Engineer: The target is Immunity protein 53 from Bacteroidota, possibly just one domain of it: MKKITVKEPITGETLVLLGQPEDYNGSQGWRIITPEKDSFVMIEQDGTWQVVDDEIHPEIVEAIGKALRTYARYNSLS

The starting binder is a nanobody, numbered sequentially rather than by an antibody scheme: EVQLVESGGGVVQPGGSLRLSCVASRILTDDTYMAWYRQTPGNQRDWLATIGVGNKTTYADSVKGRFTVSRDNAKNTVYLQMNSLRPEDTALYYCRDVFRPYWGQGTLVTVSS

Modelled complex:
Amino acid sequence: MKKITVKEPITGETLVLLGQPEDYNGSQGWRIITPEKDSFVMIEQDGTWQVVDDEIHPEIVEAIGKALRTYARYNSLS
Amino acid sequence: EVQLVESGGGVVQPGGSLRLSCVASRILTDDTYMAWYRQTPGNQRDWLATIGVGNKTTYADSVKGRFTVSRDNAKNTVYLQMNSLRPEDTALYYCRDVFRPYWGQGTLVTVSS
């Protein structure tokens, strides 16, 4: 699992999440785990991030997706 | 699906105090991020305060020192203690789970002489 640091878009508060790559229907997705241990899967389709198994605030989803793209660049996405 | 019910609003004079309550339909823990917002007609909701992991609190500059957020996990309730109220604090007040897109009905606070 990977530590993902995200700035909450309204407050600027640092949120610390865990992420793990996970295949979803042949696409590379990410399982995101919140501090209270809820989890959900994110995929990127057509340049936008979506949550496939839960209802998460859209601005939070976008912030996580941005962090995932930055993380992938630094770590040479396989 | 999370439901949130705000209460404790009312009419109060400038300089007065109120405590708002937010009862959640699910179990809250010390790791749950909850926040308070307010909204005046025709404007976006303004963030006021957050309580998060380990009961760490963060406040908007406009309310820092006057408002205090806390929670009682045994009652699934988050509180907003508002002191030294001013007419510009008149608004509809909401609580929210930071990760979820749900809003309650809000509780109205009116500060007038």

What does the site look like?

Analyst: The target offers hydrophobic side chains, including I10, L15, L17 and I60, alongside H57 and many acidic residues. The binder's CDR3 sets F99 against L15, L17, T34 and I60, while its R100 forms salt bridges with D38 and D54. In CDR1, R26 and T32 engage the target's E36. All structures and binding outcomes here come from computation, not measurement.

Engineer: Take that design as the parent. What about Y to R at position 33, T to L at 50 and P to D at 101?

Analyst: The mutant ranks worse, with no reliable pose. In the parent, Y33 rests on the target's L15, and P101 on E55, I56 and H57. An aspartate beside E55 might be repelled, but any of the mutations could be responsible.

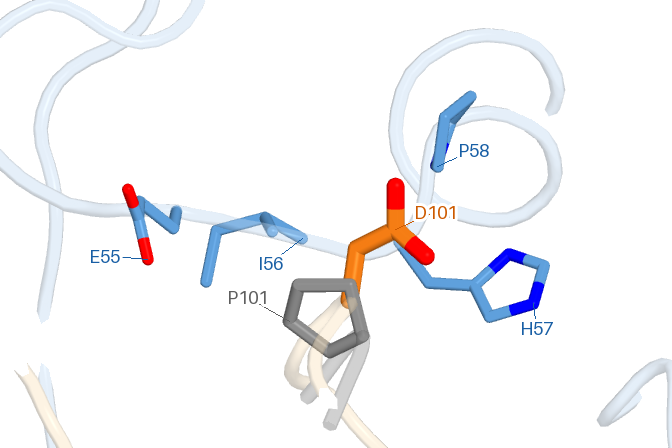
P to D at position 101 near the target's E55, I56 and H57, with the old side chain gray, the new one orange and target residues blue. Only one of the repeated predictions is pictured each time, with dashes for its possible hydrogen bonds; the description keeps to bonds found in a majority of the models.

Engineer: And R to G at position 100 alone?

Analyst: That is expected to hurt, and the binder cannot be placed with confidence. Glycine has no side chain to pair with the target's D38 and D54 or lean on I56, which probably explains it.

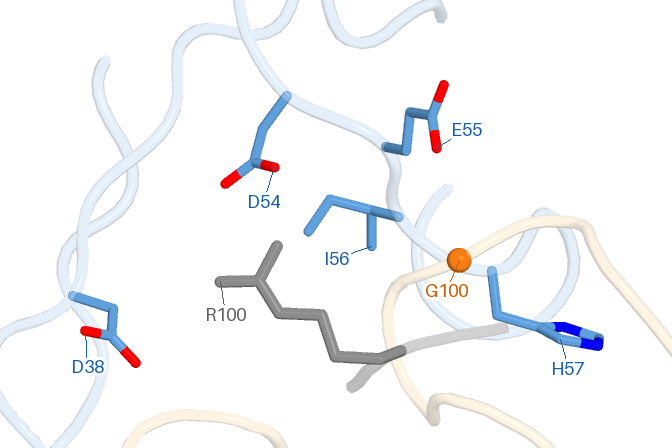
R to G at position 100, beside the target's D38, D54 and I56.

Engineer: Suppose Y to Q at position 33, V to A at 53 and R to K at 100.

Analyst: It scores below the parent, again without a dependable pose. Lysine preserves the charge, but the other mutations shrink side chains that touch the target's L15 and P35. Their effects cannot be separated.

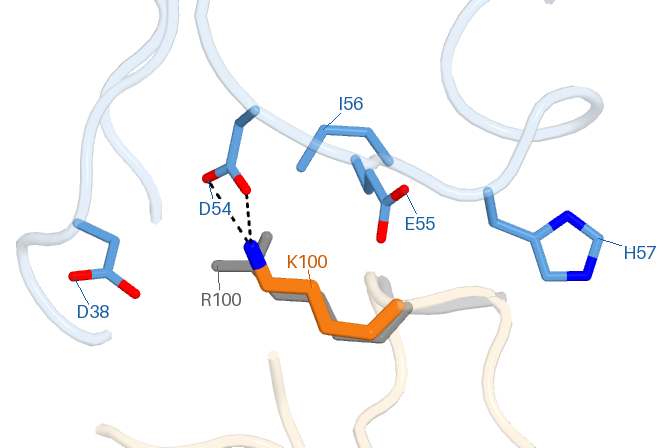
R to K at position 100, facing the target's D38 and D54.

Engineer: How about R to Y at position 96, R to K at 100 and P to V at 101?

Analyst: This is a far better predicted binder and becomes the parent. R96 contacted only the target's H57; Y96 lies against both H57 and I10 and hydrogen-bonds to E8. K100 retains both salt bridges. V101 has the backbone NH that proline lacks, and forms a backbone hydrogen bond with the target's E55. The backbones of D97 and K100 also bond to H57, while Y37 leaves I10 and Y102 loses its bond to E55. The gain belongs to the combination.

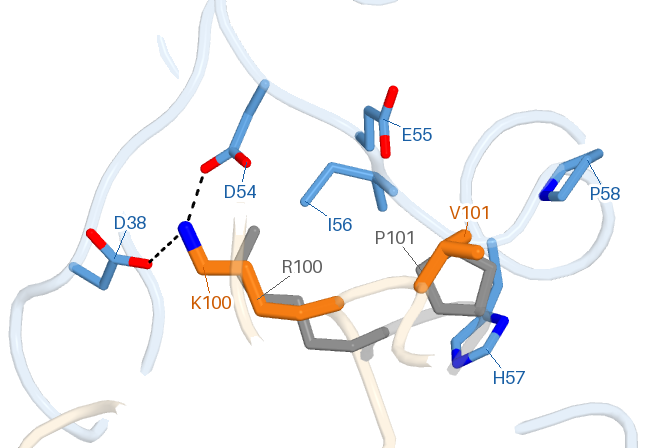
R to K at position 100 and P to V at 101, along the target's D38, D54, E55 and H57.

Engineer: From there, Y to I at position 33, T to N at 58 and Y to K at 96?

Analyst: It ranks far worse, and its placement is uncertain. It removes the rings that meet the target's L15, I10 and H57, plus the threonine bonded to E13. Lost aromatic packing is a plausible cause.

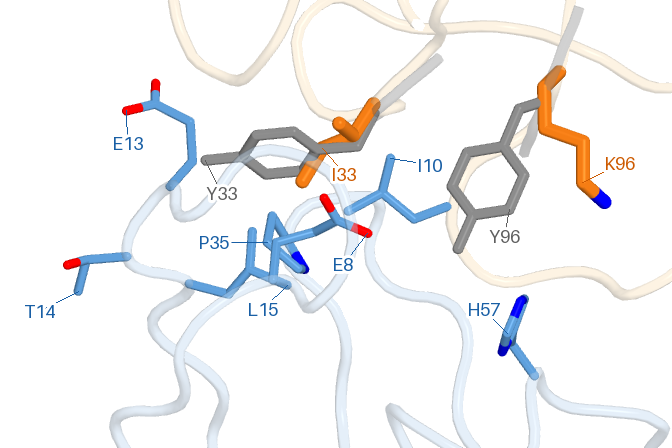
Y to I at position 33 and Y to K at 96, near the target's I10, L15 and H57.

Engineer: What of T to V at position 50, D to S at 97 and F to L at 99?

Analyst: The mutant scores far below the parent, with no trustworthy pose. T50 touches the target's E13, and D97 binds through its backbone. I suspect position 99 most, since leucine may not fill the hydrophobic patch that phenylalanine spans.

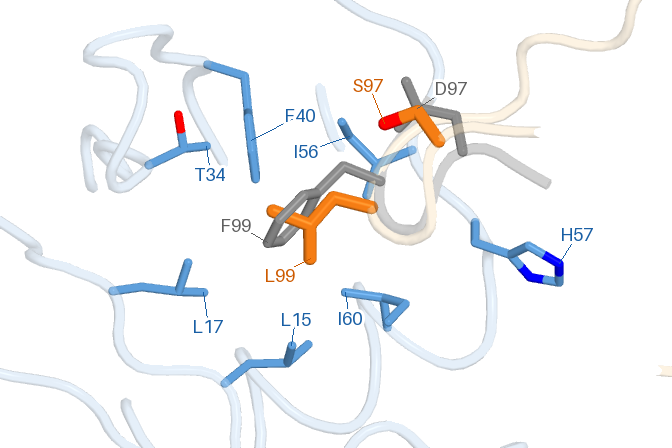
F to L at position 99 and D to S at 97, by the target's L15, L17, T34 and I60.

Engineer: Consider V to M at position 53, T to Y at 58 and V to K at 98.

Analyst: That makes a poorer predicted binder, even though K98 gains a salt bridge with the target's E8. M53 gives up P35, and Y58 trades a hydrogen bond to E13 for contact with T11. The binder's Y96 also slips off I10, and F99 off L15. The new polar contacts apparently fail to repay that packing.

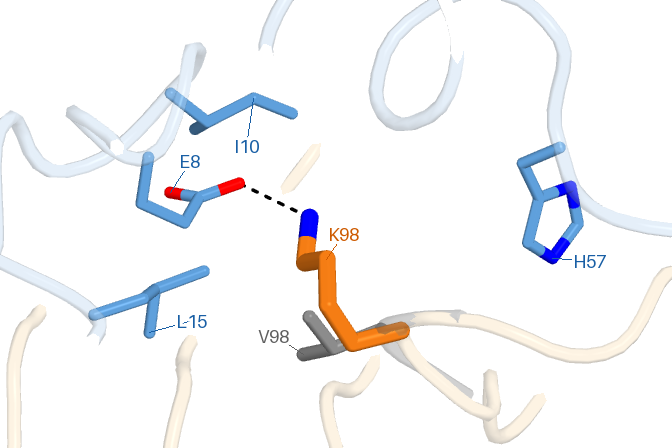
V to K at position 98, near the target's E8, I10 and L15.

Engineer: And T to R at position 32, D to Q at 97 and F to V at 99?

Analyst: These are expected to hurt greatly, and no clear pose emerges. Arginine replaces a small residue hydrogen-bonded to the target's E36, and valine offers the hydrophobic patch even less than leucine. Either could matter, as could Q97.

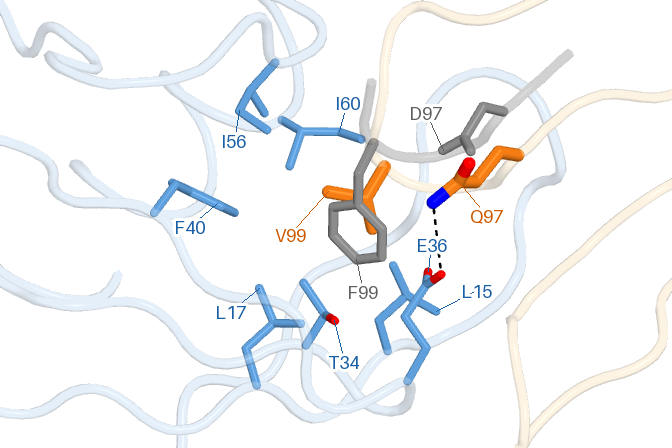
F to V at position 99 and D to Q at 97, near the target's L15, L17, E36 and I60.

Engineer: Then T to V at position 50, Y to H at 96 and F to L at 99?

Analyst: Far worse is how it ranks, with the pose unresolved. D97 is intact this time, but both CDR3 aromatics give way to smaller residues, probably covering the target's I10 and L15 less well.

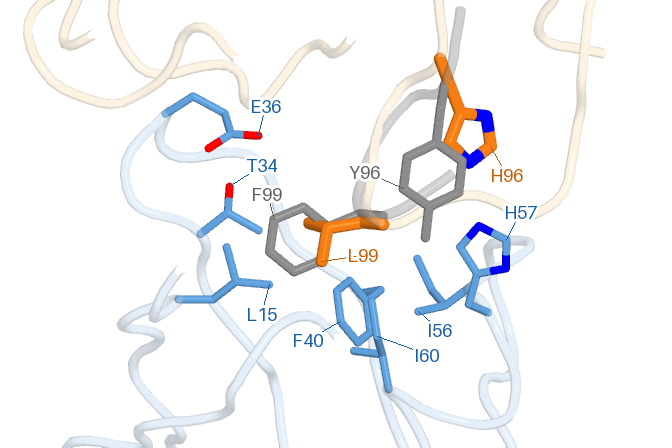
F to L at position 99 and Y to H at 96, near the target's L15, T34, H57 and I60.

Engineer: What about T to S at position 32, V to I at 98 and K to R at 100?

Analyst: It scores below the parent. S32 still hydrogen-bonds to the target's E36 but no longer packs against it, and the binder's V53 leaves P35. I98 stays on E8, while R100 keeps both salt bridges and adds I56. These small shifts give no clear explanation.

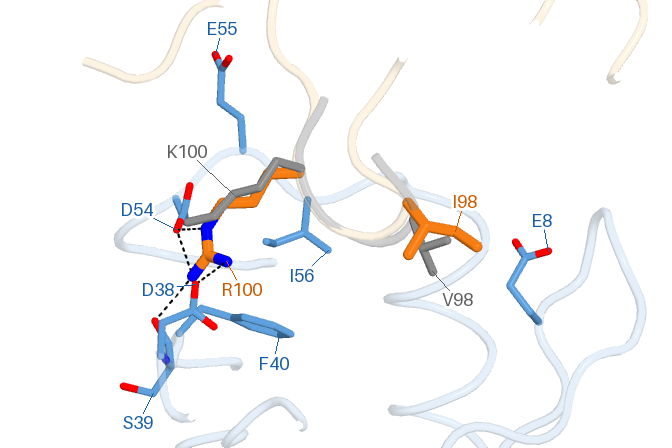
K to R at position 100 and V to I at 98, with the target's E8, D38, D54 and I56.

Engineer: Now A to G at position 35, Y to V at 96 and D to E at 97?

Analyst: The result is a far poorer predicted binder with no convincing pose. A35 only grazes the target's T11. Valine lacks the reach and hydroxyl of Y96, and glutamate might bring negative charge nearer the target's E36.

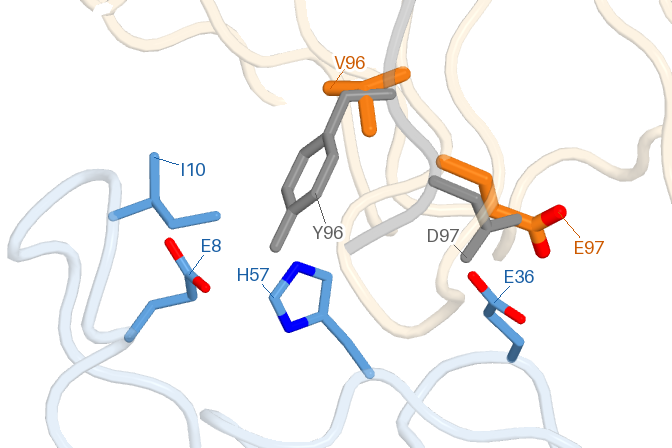
Y to V at position 96 and D to E at 97, near the target's E8, I10, E36 and H57.

Engineer: How do Y to R at position 96, V to I at 98 and V to T at 101 fare?

Analyst: Together they rank worse. R96 holds the target's H57 but loses E8 and I10. I98 moves from E8 to L15, and T101 adds a hydrogen bond to E55 but stops packing on H57. The binder's D97 also sits near the like-charged E36. This fits a preference for tyrosine at 96 without isolating it.

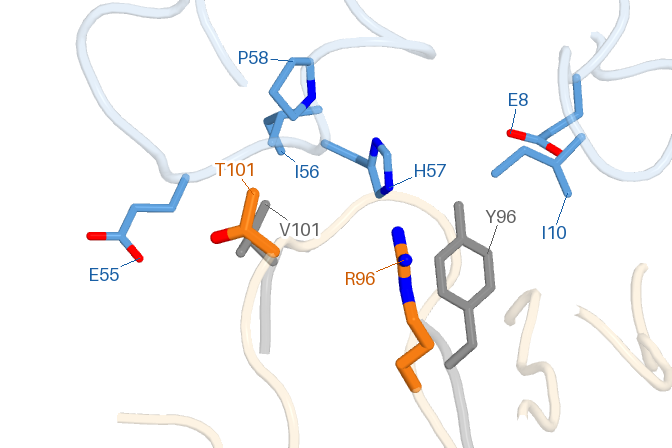
V to T at position 101 and Y to R at 96, by the target's E8, I10, E55 and H57.

Engineer: Take R to G at position 26, Y to F at 33 and Y to H at 96.

Analyst: That scores far below the parent and lacks a credible pose. Phenylalanine keeps a ring for the target's L15, so likelier causes are removing the salt bridge to E36 or replacing Y96.

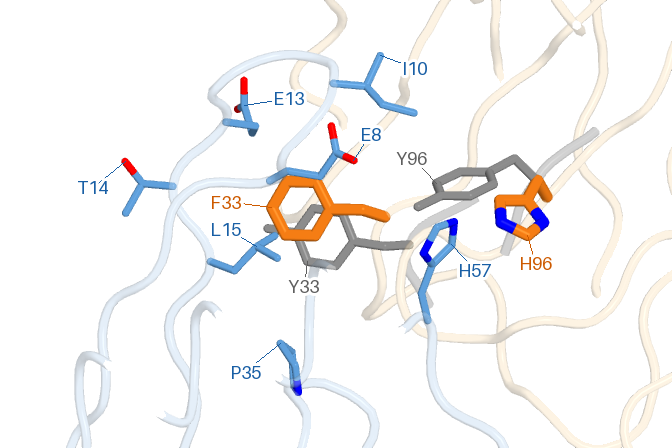
Y to F at position 33 and Y to H at 96, near the target's I10, L15 and H57.

Engineer: And R to N at position 26, T to N at 50 and K to G at 100?

Analyst: They are expected to hurt badly, leaving the binder's position unclear. The mutant drops the positive charges that pair with the target's E36, D38 and D54, consistent with the earlier glycine result.

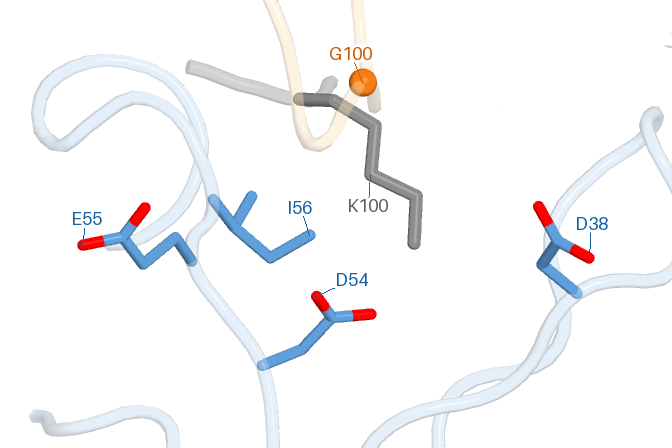
K to G at position 100, beside the target's D38 and D54.

Engineer: What about T to L at position 50 alone?

Analyst: It ranks better and becomes the parent. Both residues lie against the target's E13, so the contacts do not explain the gain, though leucine may bury more surface. Its earlier appearance in a poorer mutant shows how companion mutations can mask a useful one.

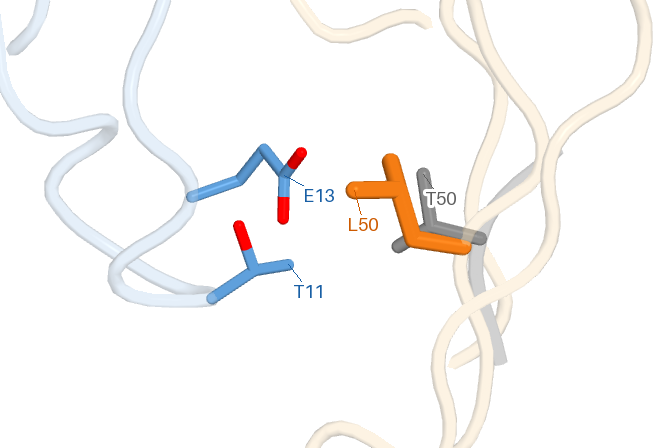
T to L at position 50, next to the target's T11 and E13.

Engineer: Then Y to F at position 33, N to G at 55 and V to I at 98?

Analyst: This scores above the parent and is carried forward. F33 keeps the target's L15 and adds E8, where I98 also packs. The binder's position 55 makes no stable contact before or after. R26 switches its salt bridge from E36 to D38, T58 gains T11, L50 leaves E13 and D31 leaves E36. Closer packing around E8 may help, but no single mutation can take the credit.

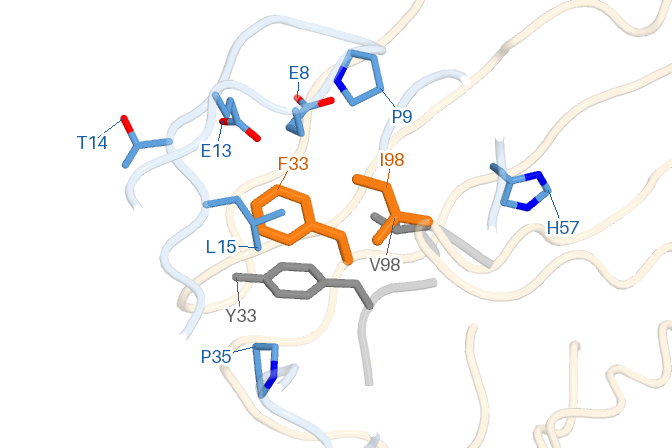
Y to F at position 33 and V to I at 98, around the target's E8 and L15.

Engineer: Which design is best overall?

Analyst: That last mutant, which ranks far better than the start and has a confidently predicted interface: EVQLVESGGGVVQPGGSLRLSCVASRILTDDTFMAWYRQTPGNQRDWLALIGVGGKTTYADSVKGRFTVSRDNAKNTVYLQMNSLRPEDTALYYCYDIFKVYWGQGTLVTVSS

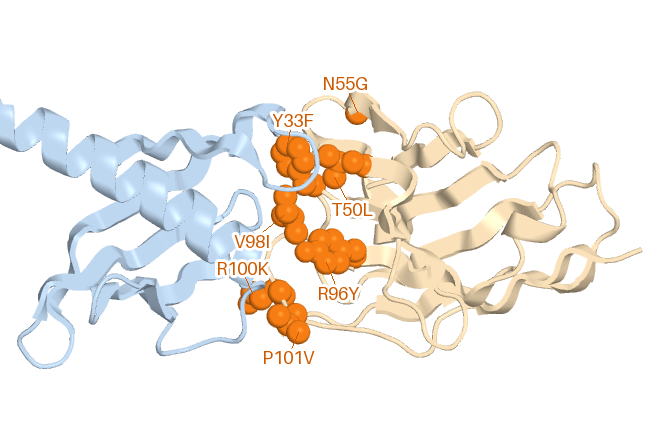
The final complex, with the target pale blue, the binder pale orange and side chains that differ from the start as orange spheres.

Engineer: So what does this target want from a binder?

Analyst: The predictions favor an aromatic CDR3 core: F99 on the target's L15, L17, T34, F40 and I60, and Y96 on I10 and H57. Every mutant that replaces either ranks worse, though always with other mutations present. Binder positions 97 and 99 to 101 hydrogen-bond through their backbones to H57 or E55, with valine suiting 101.

Around that core, they favor positive residues at binder positions 100, 26 and 56 for the target's D54, D38 and E13, and T32 for E36. Hydrophobic F33, I98, L50 and W47 cover the target's L15, E8, T11 and I10. They disfavor glycine at 100, smaller replacements for the CDR3 rings, and, more tentatively, adding charge at the expense of packing.